# Two Binder Helices Against a Zinc-Dependent Protease

Our starting design was a 65-residue minibinder that laid two helices across a largely helical patch of its target, a Zn-dependent protease from Actinomycetes.

Here is the target: MIWDPATVTVGEQIVSEGLADAFARQLYGDELGYARVGVPHLHDDAVFAKVVSGLEITGMQNFTAWVHGDETAARYGGTPVGLPTGAVYAVGNRLVDAYLAATGRTAAEALLVDRRDVIDTALT

And here is the starting binder: PKAELLEEMAERAEPLREELGIPKEEVLTLLKELASRISRAYNPSDEAIEEMFDDFEERVRRMAQ

Modelled complex:
């Protein structure tokens, strides 16, 4: 996985995961396309609000909790923030689905869109 | 244009998967890695997309070995 760790945000990472799931869903359907660890949290509004509050966070030291969840953070010396494992996939899918609904684009088209624009549209 | 290229190339994945006898779940891991790589590229050319997909297809073939 290639990205710029100095400037990549939690939001950009989360959207990349949601786009991957949405593309997989376009090709192989929802049952197979969703990341399994995210499915229990797809409709959890508290998790959604929490992750959205942290979308602009940068720094690889923050990704253990904000992307991978509190359990991972506890194992590797990170600071828990109140997020379950799989939150990144659940929120990423919700943000991407909001974007697709607002624009009428397909997941394949969305792969080519600036991830910040996906977030801005999803939250508007 | 580029989205149609992506869909066209991705449609080749299912025949390849079937030919090699690979479960859909295993190919999905590689497909999501491909999607993530594309999403992080800044305005990739058609050739860059084709190269990323060729790498994906190569990885699928190695999975069957």
């Amino acid at each position: 996985m290639i990205w710029d760790p100095a400037t990549v945000t939690v939001g950009e990472q989360i959207v990349s995961e949601g786009l991957a799931d949405a593309f997989a869903r376009q090709l192989y359907g929802d049952e197979l396309g969703y990341a399994r660890v995210g499915v229990p949290h797809l409709h959890d509004d508290a998790v959604f609000a929490k992750v959205v509050s942290g979308l602009e966070i940068t720094g690889m030291q923050n990704f253990t909790a904000w992307v991978h969840g509190d359990e991972t953070a506890a194992r590797y010396g990170g600071t828990p923030v109140g997020l379950p494992t799989g939150a990144v996939y659940a929120v990423g899918n919700r943000l991407v689905d909001a974007y697709l609904a607002a624009t009428g684009r397909t997941a394949a088209e969305a792969l080519l869109v600036d991830r910040r624009d996906v977030i801005d549209t999803a939250l508007t | 244009p580029k989205a149609e290229l992506l869909e066209e190339m991705a449609e080749r994945a299912e025949p390849l998967r079937e030919e090699l006898g690979i479960p859909k779940e295993e190919v999905l891991t590689l497909l999501k890695e491909l999607a993530s790589r594309i999403s992080r590229a800044y305005n990739p050319s058609d050739e860059a997309i084709e190269e990323m997909f060729d790498d994906f297809e190569e990885r699928v073939r190695r999975m069957a070995q």

The binder's first helix ran from the target's Leu111 and Leu112 past Phe23 to Tyr28. Its second ran back from the target's Leu32 over Ala24 and Ala20 to Ser16. Every structure and every shift in binding here was computed, and none was measured. A script chose the swaps, making each on the best design so far, which I'll call the template.

## Along the second helix

In the L31K+K32I design, the predicted interaction with the target was greatly weakened. The binder's Leu31 had rested among the target's Phe23, Ala24, Leu27 and Tyr28, while its Lys32 had formed a salt bridge with target Asp21 and a hydrogen bond to the Gly33 backbone. The new binder could not be placed reliably. Plausibly, putting a charge in a greasy patch and removing a paired charge both hurt, but we cannot separate them.

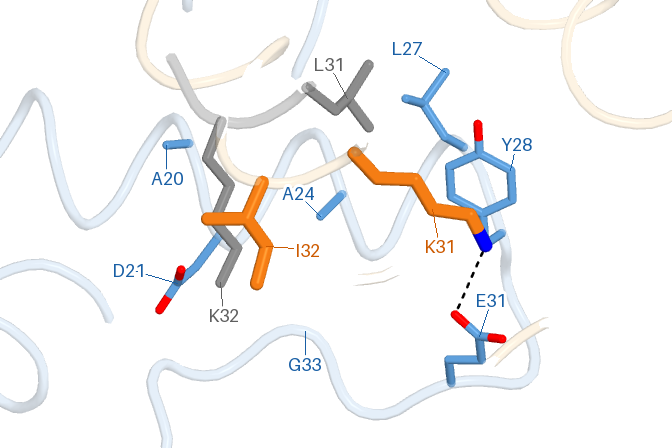
L31K+K32I, with old side chains in gray, new ones in orange, and target residues including Asp21, Leu27 and Tyr28 in blue. Throughout, dashed lines are the polar contacts of just the one model drawn; some don't hold up in repeat predictions, and the text doesn't count them.

Once V27G was introduced, the design became a weaker binder in the prediction. The binder's Val27 had only grazed target Tyr28, and glycine made no lasting contact. Elsewhere, binder Glu7 lost its hydrogen bond to target Thr106. Glycine favors helices poorly, so the cost may have come from a looser scaffold.

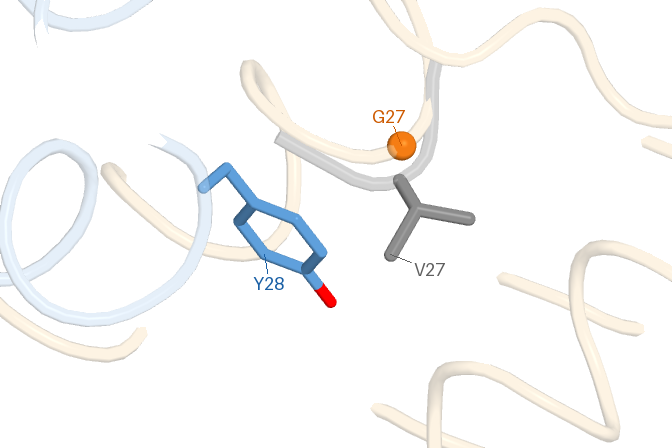
V27G beside the target's Tyr28.

## Around the target's Phe23 and Leu111

Applied to the template, L6I was predicted to be roughly neutral for binding. Leucine had lain against the target's Leu111 and Leu112, whereas isoleucine met Phe23 and Leu112. Other contacts came and went, apparently balancing out, and the template stayed as it was.

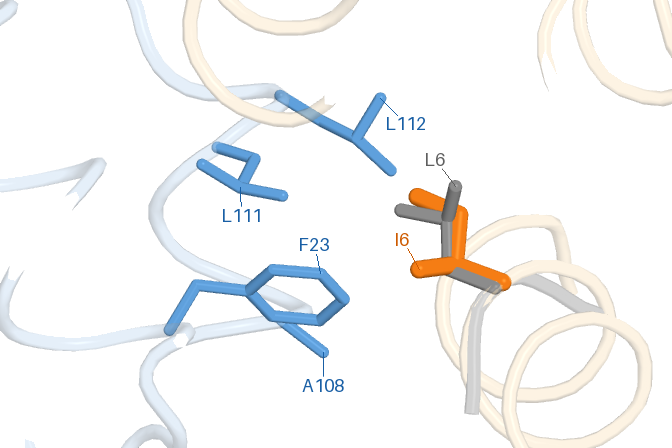
L6I among the target's Phe23, Ala108, Leu111 and Leu112.

For S39T, computed affinity showed a steep decline from the template. Threonine kept serine's hydrogen bond to target Ser16 and added contacts with Leu19 and Leu111. Farther away, though, target Tyr28 lost its hydrogen bond with binder Glu14 and its packing with binder Leu28. Perhaps the extra methyl group tipped the binder out of position.

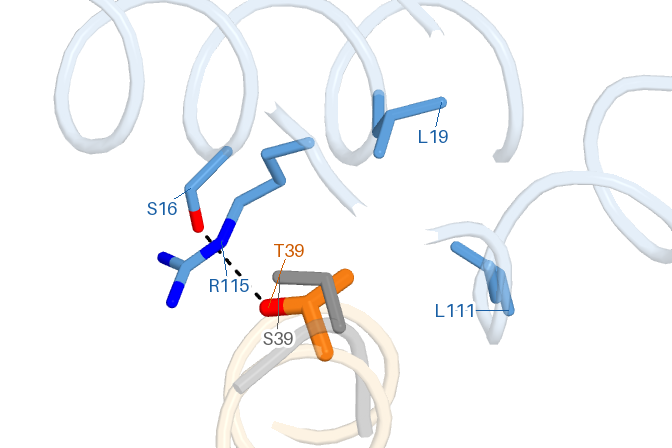
S39T with the target's Ser16, Leu19, Leu111 and Arg115.

In the E7W design, the modelled interaction was weakened. The binder's Glu7 had hydrogen-bonded to target Thr106 and leaned on Ala108. Tryptophan kept the Ala108 contact and reached the target's Phe23 and Gln26, but gave up the hydrogen bond. The added surface seemingly did not repay that loss.

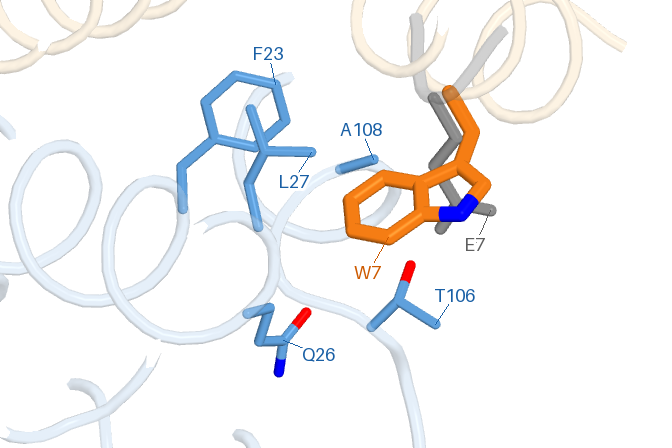
E7W with the target's Phe23, Gln26, Thr106 and Ala108.

## Around the target's Tyr28

With E14V+K24R in place, the design became a much weaker predicted binder. The binder's Glu14 had hydrogen-bonded to target Tyr28, which a valine side chain cannot do, and Val14 settled against target Leu27. Binder Lys24 had touched the target's Tyr28 and Leu32, but arginine kept only Leu32. Both swaps thus loosened the hold on one tyrosine, and either could have been responsible.

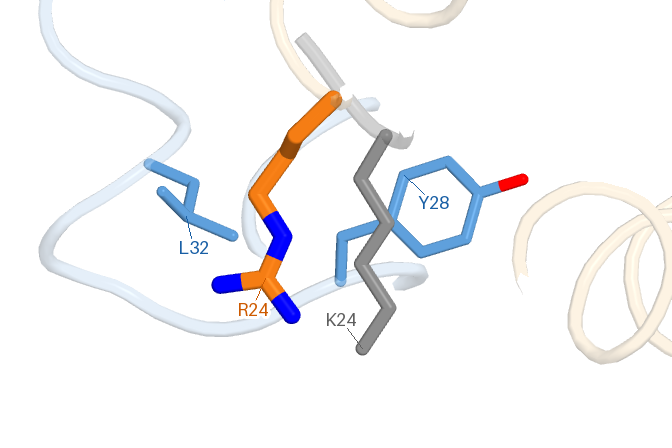
K24R beside the target's Tyr28 and Leu32.

Applied to the template, E14L+R17K was computed to disfavor binding. The binder's new Leu14 and Lys17 both lay against target Tyr28, which Arg17 had only brushed, but the Glu14 hydrogen bond was gone. This suggested that packing around the ring was no substitute for a polar partner.

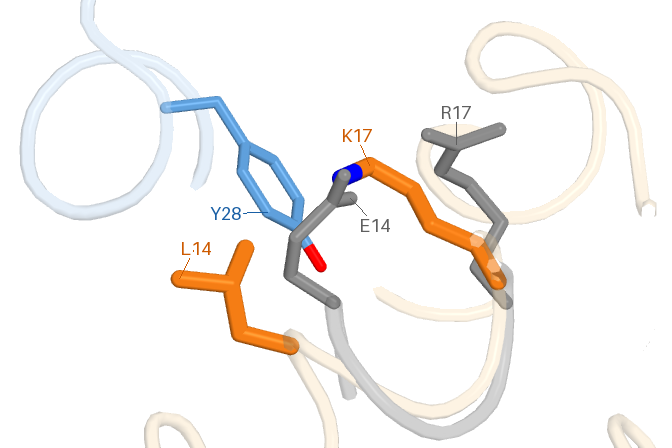
E14L+R17K around the target's Tyr28.

For L28D+S36Q, predicted affinity fell below the template's. Binder Leu28 had covered the target's Ala24, Tyr28 and Leu32, and aspartate held only Leu32. Binder Gln36 gained a hydrogen bond to target Glu17, but the bonds to the target's Tyr28 and Ser16 disappeared. A carboxylate probably suited that nonpolar patch badly, although neither swap was tested alone.

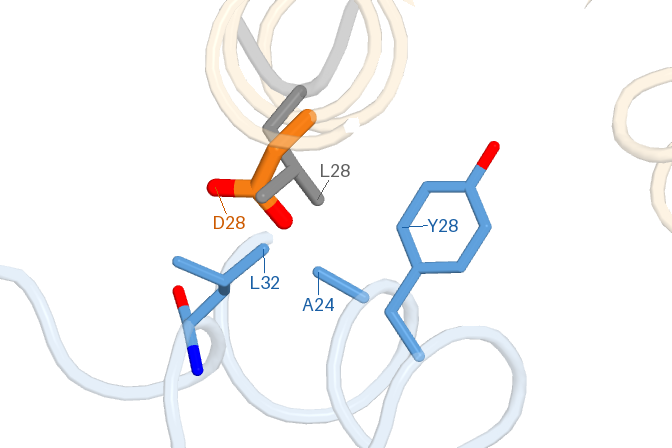
L28D with the target's Ala24, Tyr28 and Leu32.

## The rim near the target's Leu112

In the K2M+E25Y design, the computed interaction was weakened. The binder's Met2 settled on target Leu112, which lysine had scarcely reached. At the opposite end, binder Glu25 had rested on target Leu32, and tyrosine found no stable partner. That loss may have outweighed the gain.

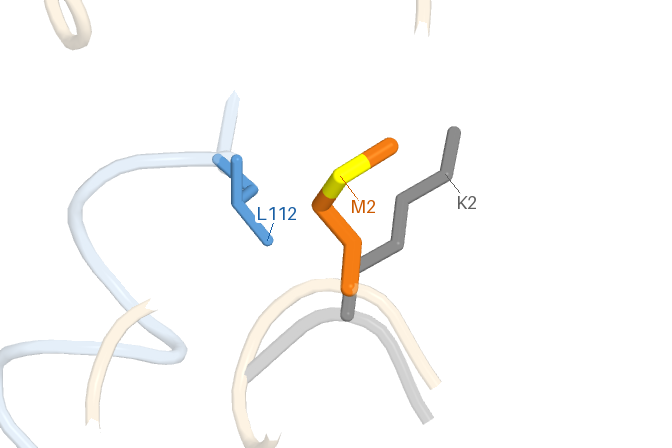
K2M beside the target's Leu112.

Once L6Y+S36W was introduced, the design was expected to bind far more weakly. The binder's Tyr6 left the target's Leu111 and Leu112 for Gln26 and Leu27, hydrogen-bonding to the Gln26 backbone. Binder Ala3 and Glu7 lost their contacts too, while Trp36 engaged the target's Ser16 and Glu17. My reading is that tyrosine's bulk displaced the first helix, though the tryptophan may have contributed.

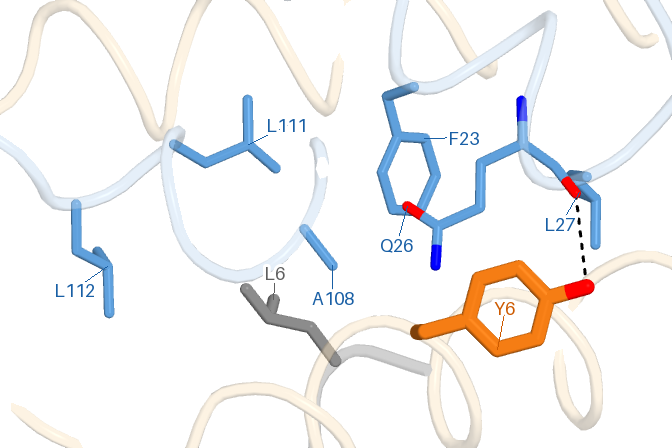
L6Y with the target's Gln26, Leu27, Leu111 and Leu112.

## The nonpolar patches at either end

Applied to the template, L28V favored binding in the prediction. Valine kept leucine's contacts with the target's Tyr28 and Leu32 and let go of Ala24, while binder Lys32 gained packing against target Gly33. A smaller side chain that was still nonpolar may have let the helix sit more comfortably. This design became the template.

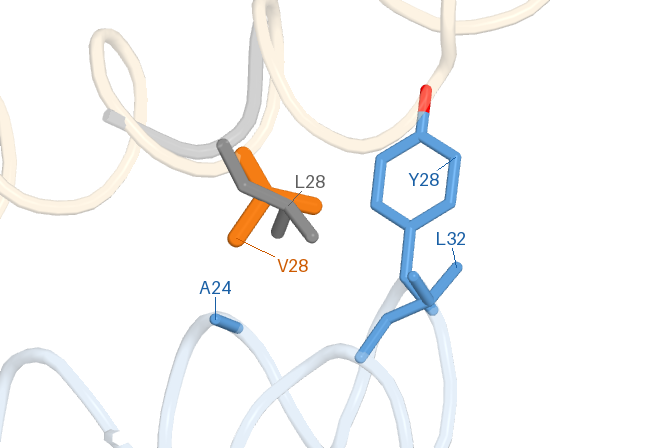
L28V with the target's Ala24, Tyr28 and Leu32.

For L6I+R40K, computed affinity improved over the new template. There, binder Leu6 had touched the target's Phe23, Ala108 and Leu111, and isoleucine exchanged Leu111 for Leu112. Binder Lys40, like the arginine before it, only skimmed the target. Remember that L6I alone had been about neutral in the starting design, so the gain could reflect Lys40, the Val28 background or the combination. Both swaps were carried forward with L28V.

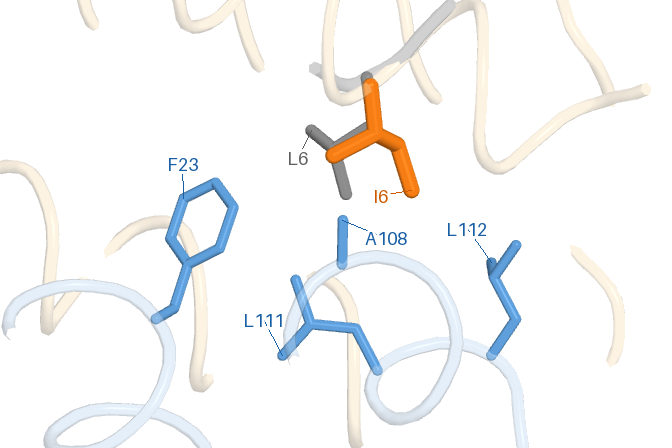
L6I among the target's Phe23, Ala108, Leu111 and Leu112.

## The surface from the target's Leu27 to Gly33

In the K2R+E14I design, the predicted interaction was weakened. Binder position 2 stayed at the fringe of target Leu112 with either side chain. Binder Ile14 still lay against target Tyr28, as glutamate had in this template, but could not hydrogen-bond to it, which seemed the likelier cause.

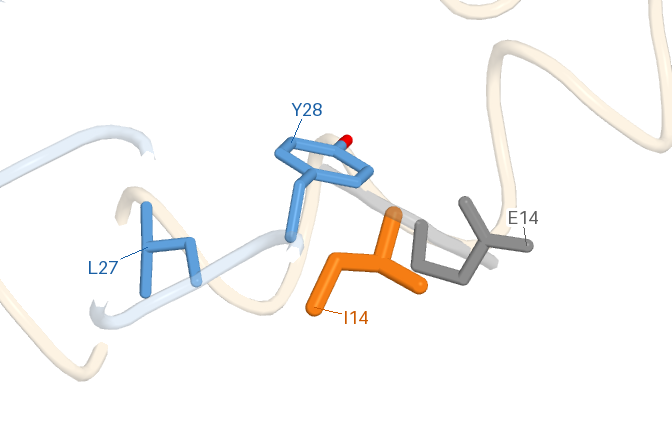
E14I beside the target's Leu27 and Tyr28.

With E14I+A41I introduced, the design became a weaker binder in the calculation. Binder Ile14 hardly reached target Tyr28, and the hydrogen bond was again absent. In the binder's loop, Ala41 had brushed target Ile2, while isoleucine made no consistent contact. Packing on the target's Leu27 and Leu111 also thinned, so several losses may have added up.

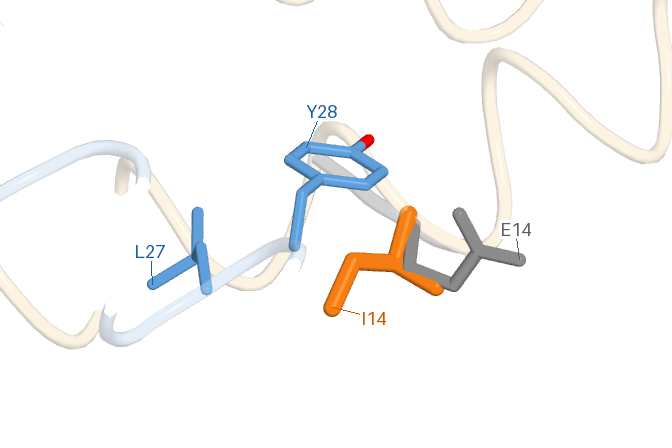
E14I with the target's Leu27 and Tyr28.

Applied to the template, V28F strongly disfavored predicted binding. Phenylalanine kept valine's contacts with the target's Tyr28 and Leu32 and added Ala24 and Gly33, while binder Ala10 came away from target Phe23. The contacts alone did not explain so large a drop. Possibly the ring acted as a wedge, which would fit valine's advantage over leucine.

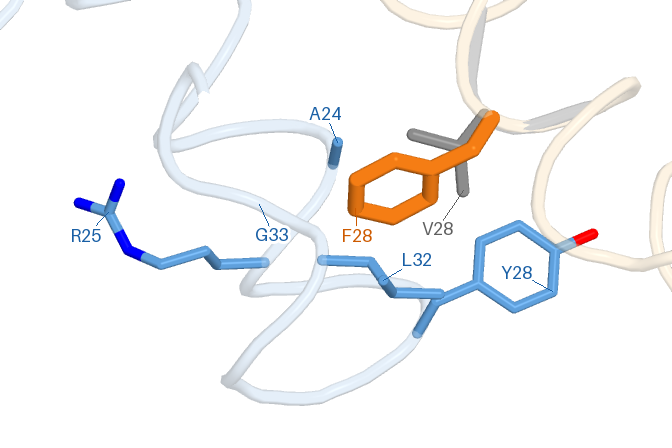
V28F among the target's Ala24, Tyr28, Leu32 and Gly33.

For E11R+E14I, modelled affinity declined from the template. Binder position 11 had no lasting contact as either glutamate or arginine, and Ile14 only grazed the target's Leu27 and Tyr28. The missing hydrogen bond was again the natural suspect, though the charge reversal could also have mattered.

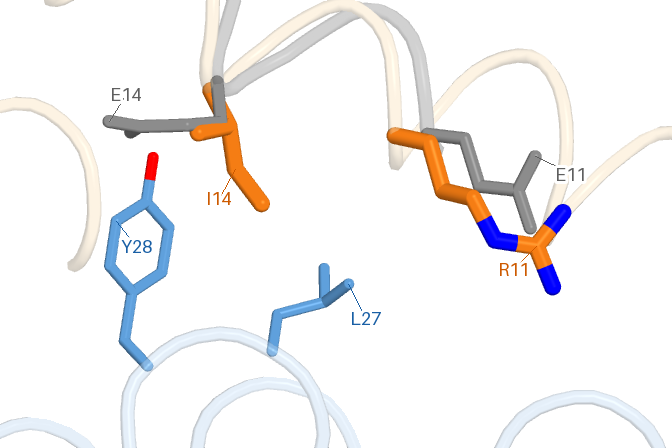
E11R+E14I with the target's Leu27 and Tyr28.

## The interface as a whole

The best design overall was L6I+L28V+R40K, which had a confidently modelled interface and was predicted to bind better than the start.

Here is its sequence: PKAELIEEMAERAEPLREELGIPKEEVVTLLKELASRISKAYNPSDEAIEEMFDDFEERVRRMAQ

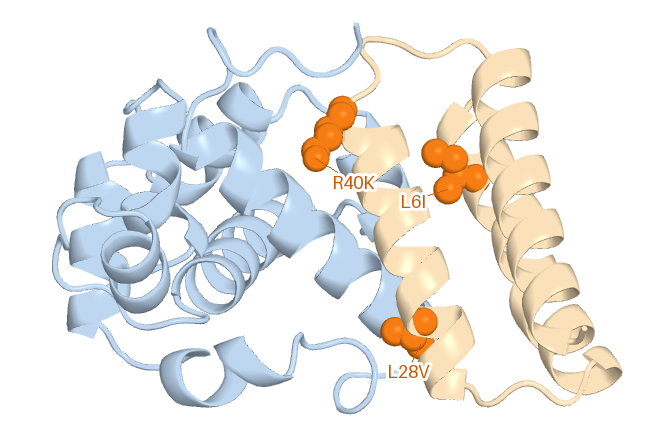
The final complex, with the target in pale blue, the binder in pale orange and the L6I+L28V+R40K side chains as orange spheres.

So what did this target want? The predictions favored compact nonpolar side chains across the middle. The binder's Ile6, Ala10 and Ala35 surrounded target Phe23, its Leu31 covered the target's Leu27 and Tyr28, and its Val28 met the target's Tyr28 and Leu32. At position 28, valine did better than leucine, and phenylalanine did far worse than valine.

Around that core, the predictions favored keeping the polar pairs: binder Glu7 with target Thr106, binder Glu14 with target Tyr28, binder Lys32 with target Asp21, and binder Ser39 with target Ser16. Every design that replaced Glu14 with a nonpolar residue fared worse, although each carried a second swap.

They argued against glycine at binder position 27, tryptophan at 7 and even the small step up to threonine at 39. Less certainly, because the swaps came in pairs, they also argued against charge at 28 or 31 and a large ring at 6. On this surface, predicted binding was best served by modest side chains that fitted while leaving the hydrogen bonds in place.